Design review: a minibinder against an Actinomycetes lyase-family enzyme

The target is a catechol 2,3-dioxygenase-like lactoylglutathione lyase family enzyme from Actinomycetes; the stretch used here may be one domain of it. The binder is a 67-residue minibinder.

Target sequence: MDRSPAPVLAGVHHLKLPVADLARSREWYADRLGYEAAIEFIEDGRLMGCMLRHPRGGPDFALRLDPARAEAAAGFDYFAIGVPDKAAIDELAERLTALGEAHAGVHLATVGWILPMLHDPDGHEIRFYTIEHHTPVNTREHHTPVNAREHHTPVNAREHHTPVGTEGTMTVRDPRETAQQREQAHGAPSAPAAAGRPDHDGAAGRPPEQDRAPAAE
Starting binder sequence: MYKVFESALARIRIETNDGGTPIVTLEFNKPNFTREEWRDIRDLLSDLAKEDPDLAELLEWFDVFRG

The two are predicted to dock like this:
Amino acid sequence: MDRSPAPVLAGVHHLKLPVADLARSREWYADRLGYEAAIEFIEDGRLMGCMLRHPRGGPDFALRLDPARAEAAAGFDYFAIGVPDKAAIDELAERLTALGEAHAGVHLATVGWILPMLHDPDGHEIRFYTIEHHTPVNTREHHTPVNAREHHTPVNAREHHTPVGTEGTMTVRDPRETAQQREQAHGAPSAPAAAGRPDHDGAAGRPPEQDRAPAAE
Amino acid sequence: MYKVFESALARIRIETNDGGTPIVTLEFNKPNFTREEWRDIRDLLSDLAKEDPDLAELLEWFDVFRG
Repeated sequence: MDRSPAPVLAGVHHLKLPVADLARSREWYADRLGYEAAIEFIEDGRLMGCMLRHPRGGPDFALRLDPARAEAAAGFDYFAIGVPDKAAIDELAERLTALGEAHAGVHLATVGWILPMLHDPDGHEIRFYTIEHHTPVNTREHHTPVNAREHHTPVNAREHHTPVGTEGTMTVRDPRETAQQREQAHGAPSAPAAAGRPDHDGAAGRPPEQDRAPAAE
Repeated sequence: MYKVFESALARIRIETNDGGTPIVTLEFNKPNFTREEWRDIRDLLSDLAKEDPDLAELLEWFDVFRG
């Protein structure tokens, strides 16, 4: 049975995230990852959306004010961001550490390096993987761990696997506390762009994330 | 820059502060629109983008939030 060729796709257009506080999240992504607010959307006097663009090649984010969905979506690692190589992921980890942000450090993985356990203010986990692979020589010493490899288990997740014998990984922090490391969150999410400038009543009810108004026309 | 456009369904204001992020403000005259009404709003934004190509990006991101 013959199959049509696969449709053409062009990668990821954007990542859309629900957040509980747009000003807080915009500042967080700017300070930690270098994102810049590209466009703000105000609907009926309320800041409802902010597009973030990365000046050096990260994916675009669309942040949407939606506290209920932010709470529901927290905690899972829905996506990962690529970084070019080990030097880049190390620099990112050092920046995050210097800002007081909790994360599990750069791990030597089977074929590259991973930085896991960074959580944004709503608990969305953001993982980073290098596009660069390390040489196979790094795999021979990672202690055969225990079997856990391909499957399973869990506990080690905290200290992480392991992989392996490279340093850094040994101090993996337990992710459960990551979201709590915000005490240093600069204090001032002073809602800057205050997009609410329009003295609008915010009668906004504009929620349908889509305009799926069915238009049977 | 500062532009204001209106239609029967919505008022759209686009402004750029000093060195700041472009802000698109949408004020709707009712809470729900039919698909045809949403198309009219998109057509207004499309016409704005034709008159000012720097606005085309804004139309794309309007679709991200409201398409």

Every structure and every outcome below is computed, with binding changes judged by a structure prediction model and not by a lab experiment. Whether any of these designs really binds is unknown.

The site is centred on a target strand running from Glu36 to Glu43. Beside it lie Gly49 to Arg53 and Ala62 to Arg64, with His13, His14 and Lys16 at one side. It mixes greasy residues (Ile39, Phe41, Met51, Ala62) with charged ones (Glu36, Glu40, Glu43, Arg53). In the starting model, the binder meets it with two elements. Its third strand, Ile23 to Phe28, pairs backbone to backbone with the target strand. Its second helix, Glu57 to Arg66, lays Leu58, Trp61 and Phe65 over the greasy patch, while Glu57 pairs with target Arg53 and Arg66 with target Glu43. Each variant below is compared with the incumbent, meaning the best design up to that point.

The first variant carries E27A and R35E. Glu27, on the binder's third strand, packs against target His200, and Arg35, on the first helix, only grazes target Glu217. For binding to the target, the pair of changes is predicted to be inconsequential, so the start remains the incumbent. Ala27 now rests on target Ile42, and Glu35 touches nothing steadily. The binder also sits differently in the model, but the small nonpolar alanine seems at home beside an isoleucine.

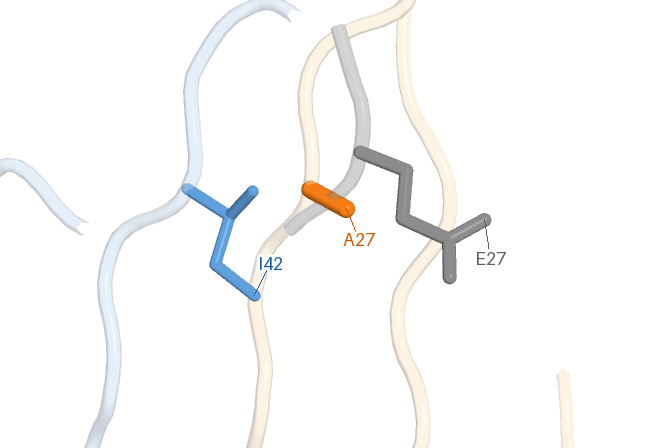
Close-up of E27A, with the old side chain in gray, the new one in orange and target Ile42 in blue. Each close-up shows one of several predicted models, with close polar atoms joined by dashes; the text follows the consensus of the predictions, so the two can differ.

The next variant combines R35W, W61Y and R66S. Arg35 again has only its marginal contact with target Glu217. Trp61, on the second helix, covers target His14, Ile39, Phe41, Met51 and Asp60, and Arg66 forms a salt bridge with target Glu43. The variant binds the target about equally, according to the prediction, and is not adopted. Tyr61 still packs on Ile39, Phe41 and Met51 and adds a hydrogen bond to Arg53; Ser66 loses the salt bridge, and Trp35 finds no steady partner. A second aromatic residue at 61 may make up for the lost charge pair, though the changes cannot be separated.

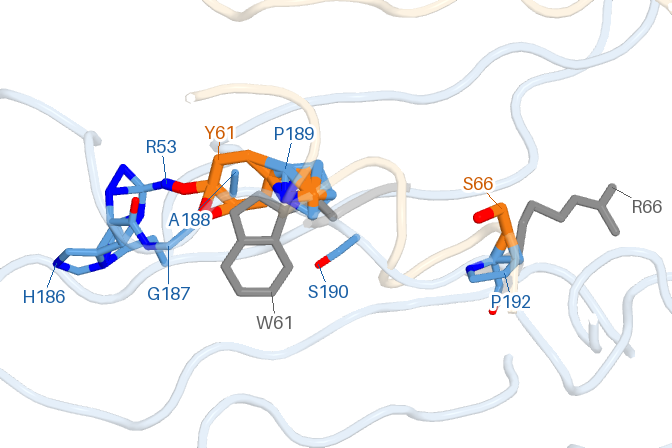
Close-up of W61Y and R66S, with target Arg53 and nearby residues from His186 to Pro192.

Next comes W38E alone. Trp38 is on the binder's first helix and has no steady contact with the target. The predicted grip of the W38E variant on the target tightens, and it becomes the incumbent. Glu38 makes no steady contact either. Elsewhere, Thr21 gains a hydrogen bond to target Glu36 and Leu26 packs on Ile39, while Phe28 loses Glu43 and Trp61 loses Phe41. These mixed shifts do not explain the gain; a charged residue may simply suit a position off the interface better than a large aromatic one.

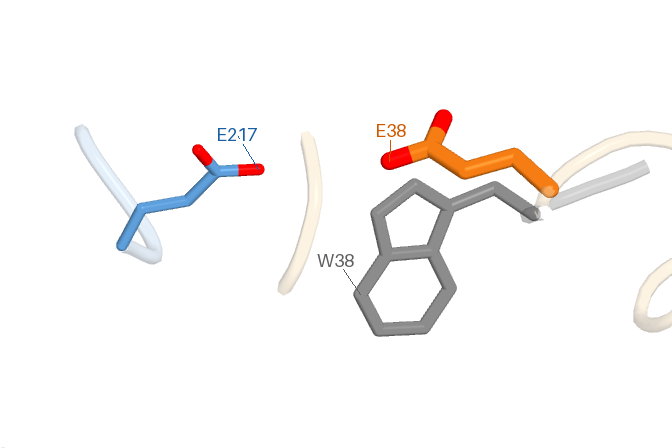
Close-up of W38E, with target Glu217.

I23R and K30R follow together. Ile23, at the start of the pairing strand, packs on target Glu40, and Lys30, in the loop after that strand, lies at the margin of target Glu43 and Asp44. As a result of I23R and K30R, affinity toward the target is predicted to be lost, and the incumbent stands. Arg23 packs on Glu40 and Ile42 and even forms a salt bridge with Glu40, whereas Arg30 has no steady contact. The contacts at 23 look richer, so they do not account for the loss; the binder's placement has also changed.

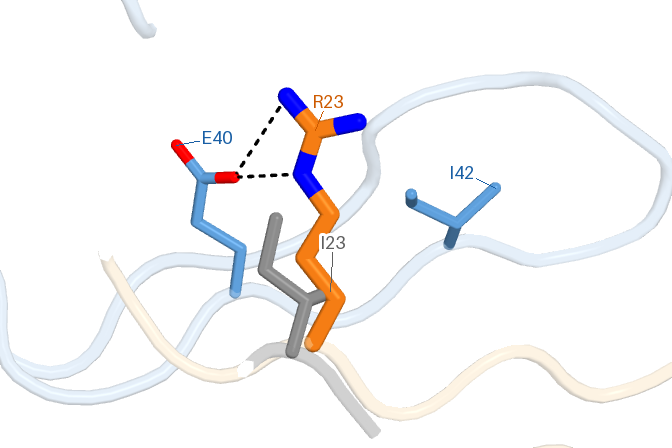
Close-up of I23R, with target Glu40 and Ile42.

F65L is a single change near the end of the second helix. Phe65 packs into a largely greasy area formed by target Phe41, Gly49, Cys50, Ala62 and Leu63. For binding to the target, F65L is predicted to be beneficial, and it is carried forward beside W38E. Leu65 packs on Ile39, Phe41, Cys50 and Ala62, and its backbone hydrogen-bonds to Arg64. Phe28, Phe62 and Arg66 now pack on Phe41, though Arg66 gives up its salt bridge with Glu43 and Glu57 its packing on Ile39. Leucine probably works because it is still nonpolar, as this patch requires.

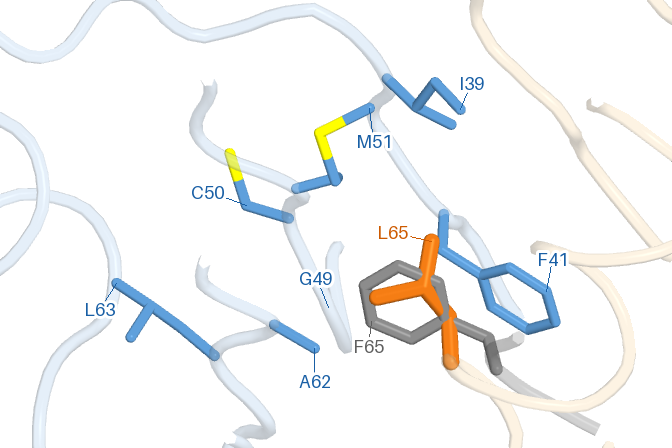
Close-up of F65L, with target Ile39, Phe41, Cys50, Met51, Ala62 and their neighbours.

T21D changes the loop just before the pairing strand, where Thr21 hydrogen-bonds to target Glu36. The T21D variant binds the target about equally, probably, and the incumbent is unchanged. Asp21 loses the hydrogen bond and sits near Glu36 with the same negative charge. That should be unfavourable, but Leu65 gains packing on Met51, which may offset it.

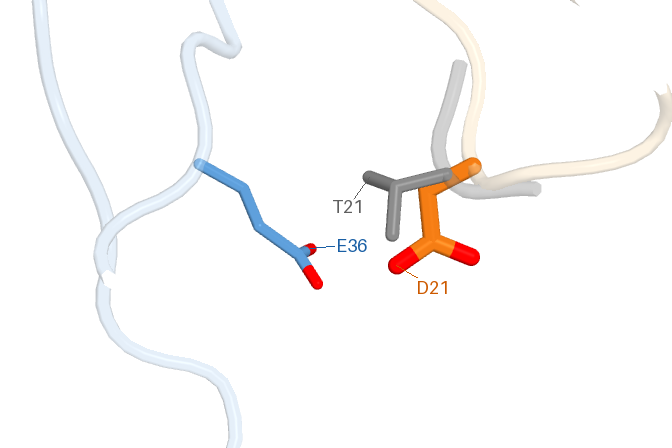
Close-up of T21D, with target Glu36.

L26F falls in the middle of the pairing strand. Leu26 packs on target Ile39 and Phe41, and its backbone pairs with Glu40 and Ile42. The predicted grip of the L26F variant on the target loosens greatly, so leucine stays. Phe26 keeps the same packing and the same backbone pairing, so the listed contacts do not explain the drop. The larger ring may simply be too bulky here.

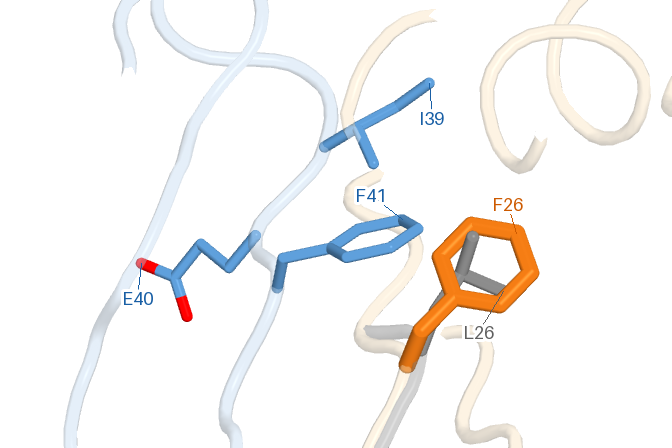
Close-up of L26F, with target Ile39, Glu40 and Phe41.

E27P and E60I come as a pair. Glu27 now packs on target Ile42, and Glu60, on the second helix, packs on and hydrogen-bonds to target His13. As a result of E27P and E60I, affinity toward the target is predicted to be lost, and neither change is kept. Pro27 and Ile60 both end up without steady contacts. Thr21 trades its bond to Glu36 for packing on Ala37, Ile39 and Glu40, Ile23 leaves Glu40, and Val24 loses its backbone pairing with Ala38. A likely reason is that proline fits poorly in a pairing strand, but the loss of the polar partner for His13 could contribute as well.

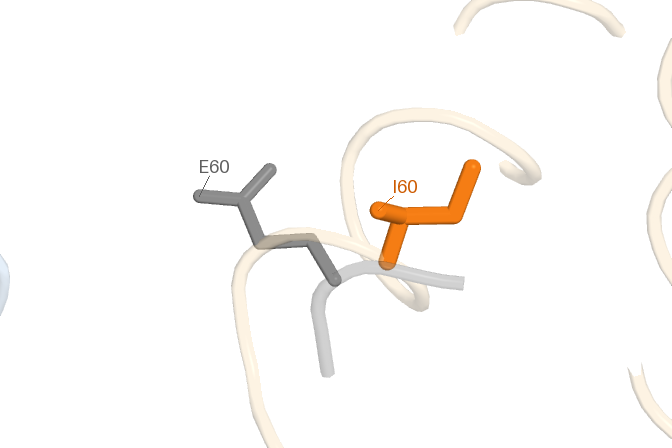
Close-up of E60I, where no target residue is close enough to be drawn.

I23W, L58W and E60K arrive together. Ile23 packs on target Glu40, Leu58 on target Ile39, and Glu60 packs on and hydrogen-bonds to target His13. For binding to the target, this trio is predicted to be very harmful, and the incumbent stands. Trp23 reaches Arg26, Ala37 and Glu40, and Trp58 reaches Ala38, Ile39 and Met51, but Lys60 only skims His13, and Thr21 drops its bond to Glu36. Wider packing has not helped; the bulk of the tryptophans may be poorly accommodated, though no single change can be blamed.

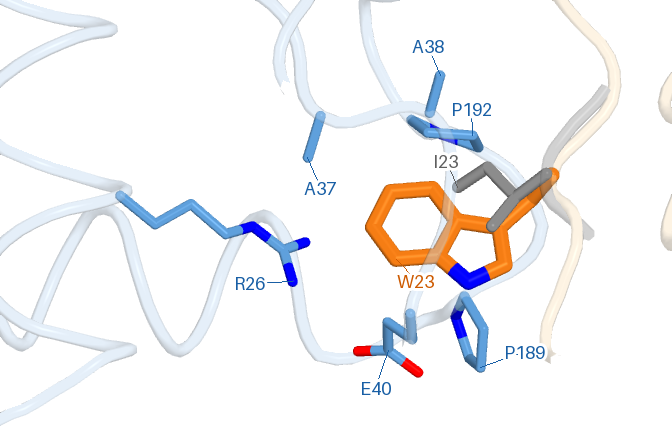
Close-up of I23W, with target Arg26, Ala37, Ala38, Glu40 and nearby prolines.

E27A returns, this time with F28L. Glu27 packs on target Ile42; Phe28, at the end of the pairing strand, packs on target Phe41 while its backbone pairs with Ile42 and Asp44. The E27A and F28L variant binds the target better, probably, and both changes join the incumbent. Ala27 and Leu28 keep the contacts of the residues they replace, Pro31 gains packing on Asp44, and Leu26 gives up Ile39. Smaller nonpolar side chains appear sufficient here, but the pair does not show which change matters more.

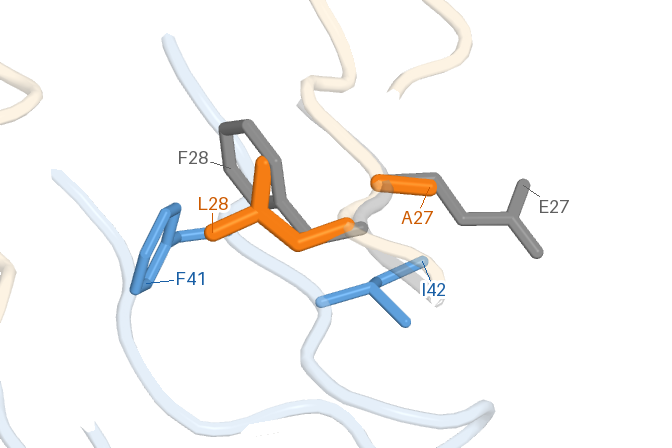
Close-up of E27A and F28L, with target Phe41 and Ile42.

L26I and W61S are paired next. Leu26 packs on target Phe41 with its backbone paired to Glu40 and Ile42, and Trp61 covers target His14, Ile39, Met51 and Asp60. The predicted grip of the variant on the target loosens greatly, and both original residues stay. Ile26 retains the backbone pairing and packs on Ile39 and Phe41, but Ser61 has only faint contact with Ile39 and Met51, and Thr25 loses Glu40. Serine is probably too small and polar to replace the broad aromatic cover, though the effect of L26I is not isolated.

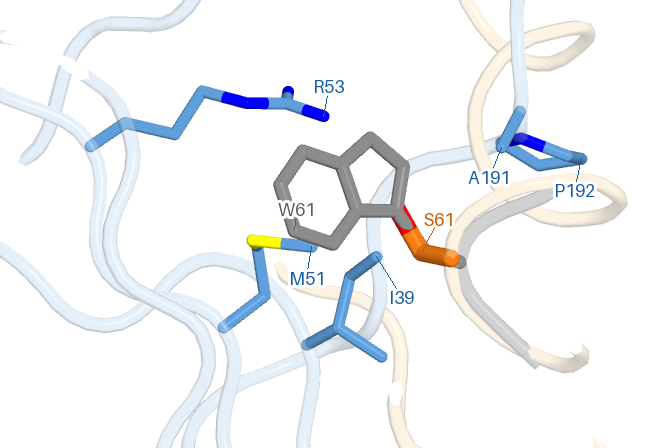
Close-up of W61S, with target Ile39, Met51, Arg53, Ala191 and Pro192.

G19R alters a loop residue that has no steady contact with the target. As a result of G19R, affinity toward the target is predicted to be neither gained nor lost, and glycine remains. Arg19 does form a salt bridge with target Glu36, a sensible match of charges, but whatever it contributes seems to be offset by something the contacts do not reveal.

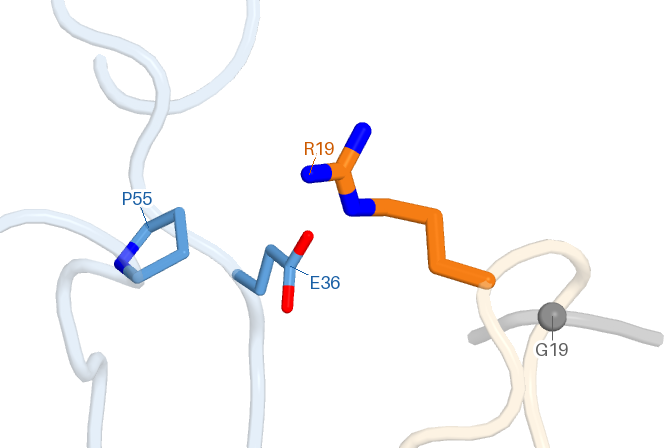
Close-up of G19R, with target Glu36 and Pro55.

I12V, P31T and L65F are combined next. Ile12, on the second strand, touches nothing steadily; Pro31 packs on target Asp44; and Leu65 covers target Ile39, Phe41, Gly49, Cys50, Met51 and Ala62, with a backbone hydrogen bond to Arg64. For binding to the target, the trio is predicted to be beneficial, and all three changes enter the incumbent. Val12 remains without contact and Thr31 only brushes Glu43 and Asp44. Phe65 covers Phe41, Gly49, Cys50, Met51 and Ala62, and Arg66 regains its salt bridge with Glu43. The aromatic ring suits this greasy patch, yet F65L was also favoured earlier, in a different background, so the gain cannot be assigned to position 65.

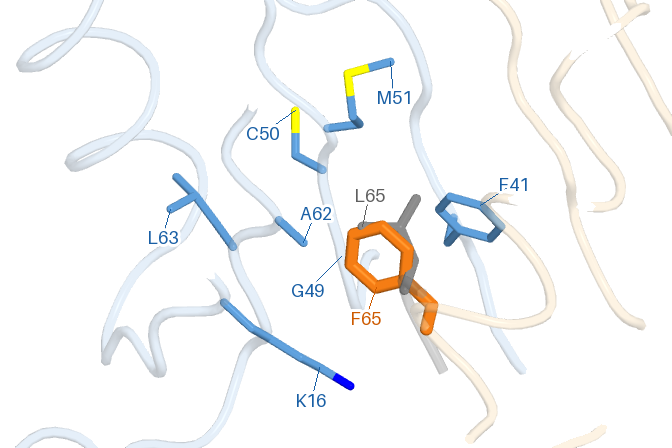
Close-up of L65F, with target Phe41, Gly49, Cys50, Met51, Ala62 and their neighbours.

V64P is a single change within the second helix. Val64 packs on target His14, and its backbone hydrogen-bonds to target Lys16. The V64P variant binds the target far worse, probably, and valine stays. Pro64 has neither contact, Glu60 loses its packing on His13, and Phe65 loses Cys50 and Ala62. Proline tends to disrupt helices, which would fit losses spread along this one.

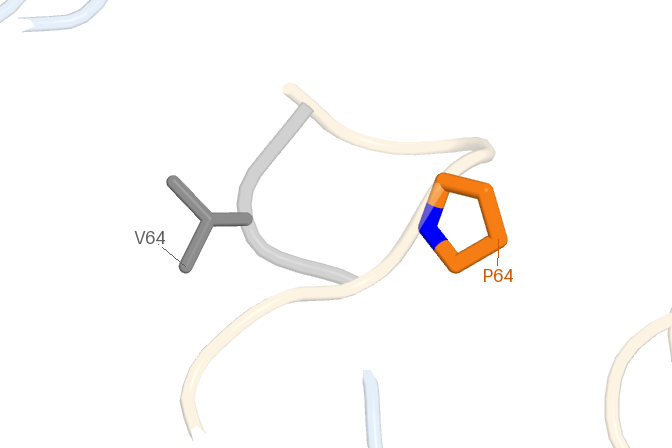
Close-up of V64P, where no target residue is close enough to be drawn.

L58E comes with G67E. Leu58 packs on target Ile39, while Gly67, at the end of the chain, has no steady contact. The predicted grip of this variant on the target loosens greatly, and the incumbent is kept. Glu58 still packs on Ile39 and forms a salt bridge with Arg53, but Glu57 loses its own bridge to that arginine and Glu60 its packing on His13. Leu26 gains Ile39, Trp61 gains Ala62, and Glu67 adds nothing steady. The likely problem is a charge placed against a greasy isoleucine, for a salt bridge that merely replaces another.

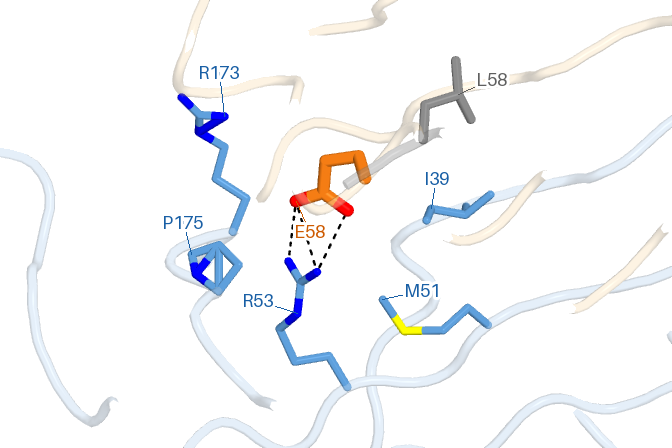
Close-up of L58E, with target Ile39, Met51, Arg53, Arg173 and Pro175.

V24W, E57D and V64G change both binding elements at once. Val24 pairs through its backbone with target Ala38 and Glu40, Glu57 forms a salt bridge with target Arg53, and Val64 packs on target His14 while its backbone bonds to Lys16. As a result of these changes, affinity toward the target is predicted to be largely lost, and none is adopted. Trp24 keeps the backbone pairing, Asp57 keeps the salt bridge, and Gly64 keeps its backbone bond but not the packing on His14. Missing side-chain cover at 64 may contribute, but the contacts explain only part of so large a drop.

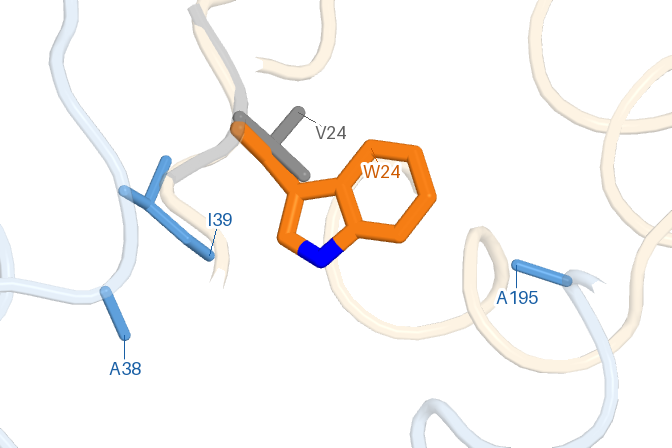
Close-up of V24W, with target Ala38, Ile39 and Ala195.

The overall best is therefore the design that combines I12V, E27A, F28L, P31T and W38E, with phenylalanine back at position 65. It is predicted to bind far better than the start, and its modelled interface is confident.

Best binder sequence: MYKVFESALARVRIETNDGGTPIVTLALNKTNFTREEERDIRDLLSDLAKEDPDLAELLEWFDVFRG

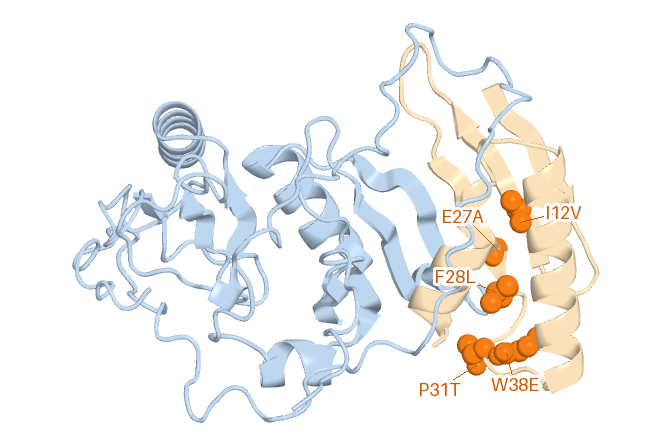
The whole final complex, with the target in pale blue, the binder in pale orange and the side chains that differ from the start as orange spheres.

The predictions favor a binder that does two things for this target: pair a strand with the target strand around Ala38 to Asp44, and lay a helix over the greasy patch beside it.

On the strand, Leu26 is the position to protect. Phenylalanine there is strongly disfavored on its own, and isoleucine appears only in a poor pair. Modest nonpolar residues are the safer choice at 23 and 24, since arginine or tryptophan at 23 and tryptophan at 24 occur only in losing combinations. Alanine at 27 is tolerated or better, and leucine at 28 belongs to a favored pair; proline at 27 is best avoided.

On the helix, position 61 wants a broad aromatic side chain. Tryptophan serves well and tyrosine looks tolerable, while serine is a poor bet. Position 65 accepts phenylalanine or leucine against Phe41, Cys50 and Ala62. Position 58 favors leucine over glutamate or tryptophan, and position 64 favors valine, with proline clearly to be avoided and glycine doubtful. Glutamate suits 60, facing His13, and 57, facing Arg53, although no variant tests either alone. Arg66 matches Glu43, but favored designs occur with and without that bridge.

Two cautions apply throughout. An added salt bridge or wider packing does not by itself predict a gain, as the changes at 19, 23 and 58 show. And a residue off the interface can still matter, as W38E does, for reasons the contacts leave open.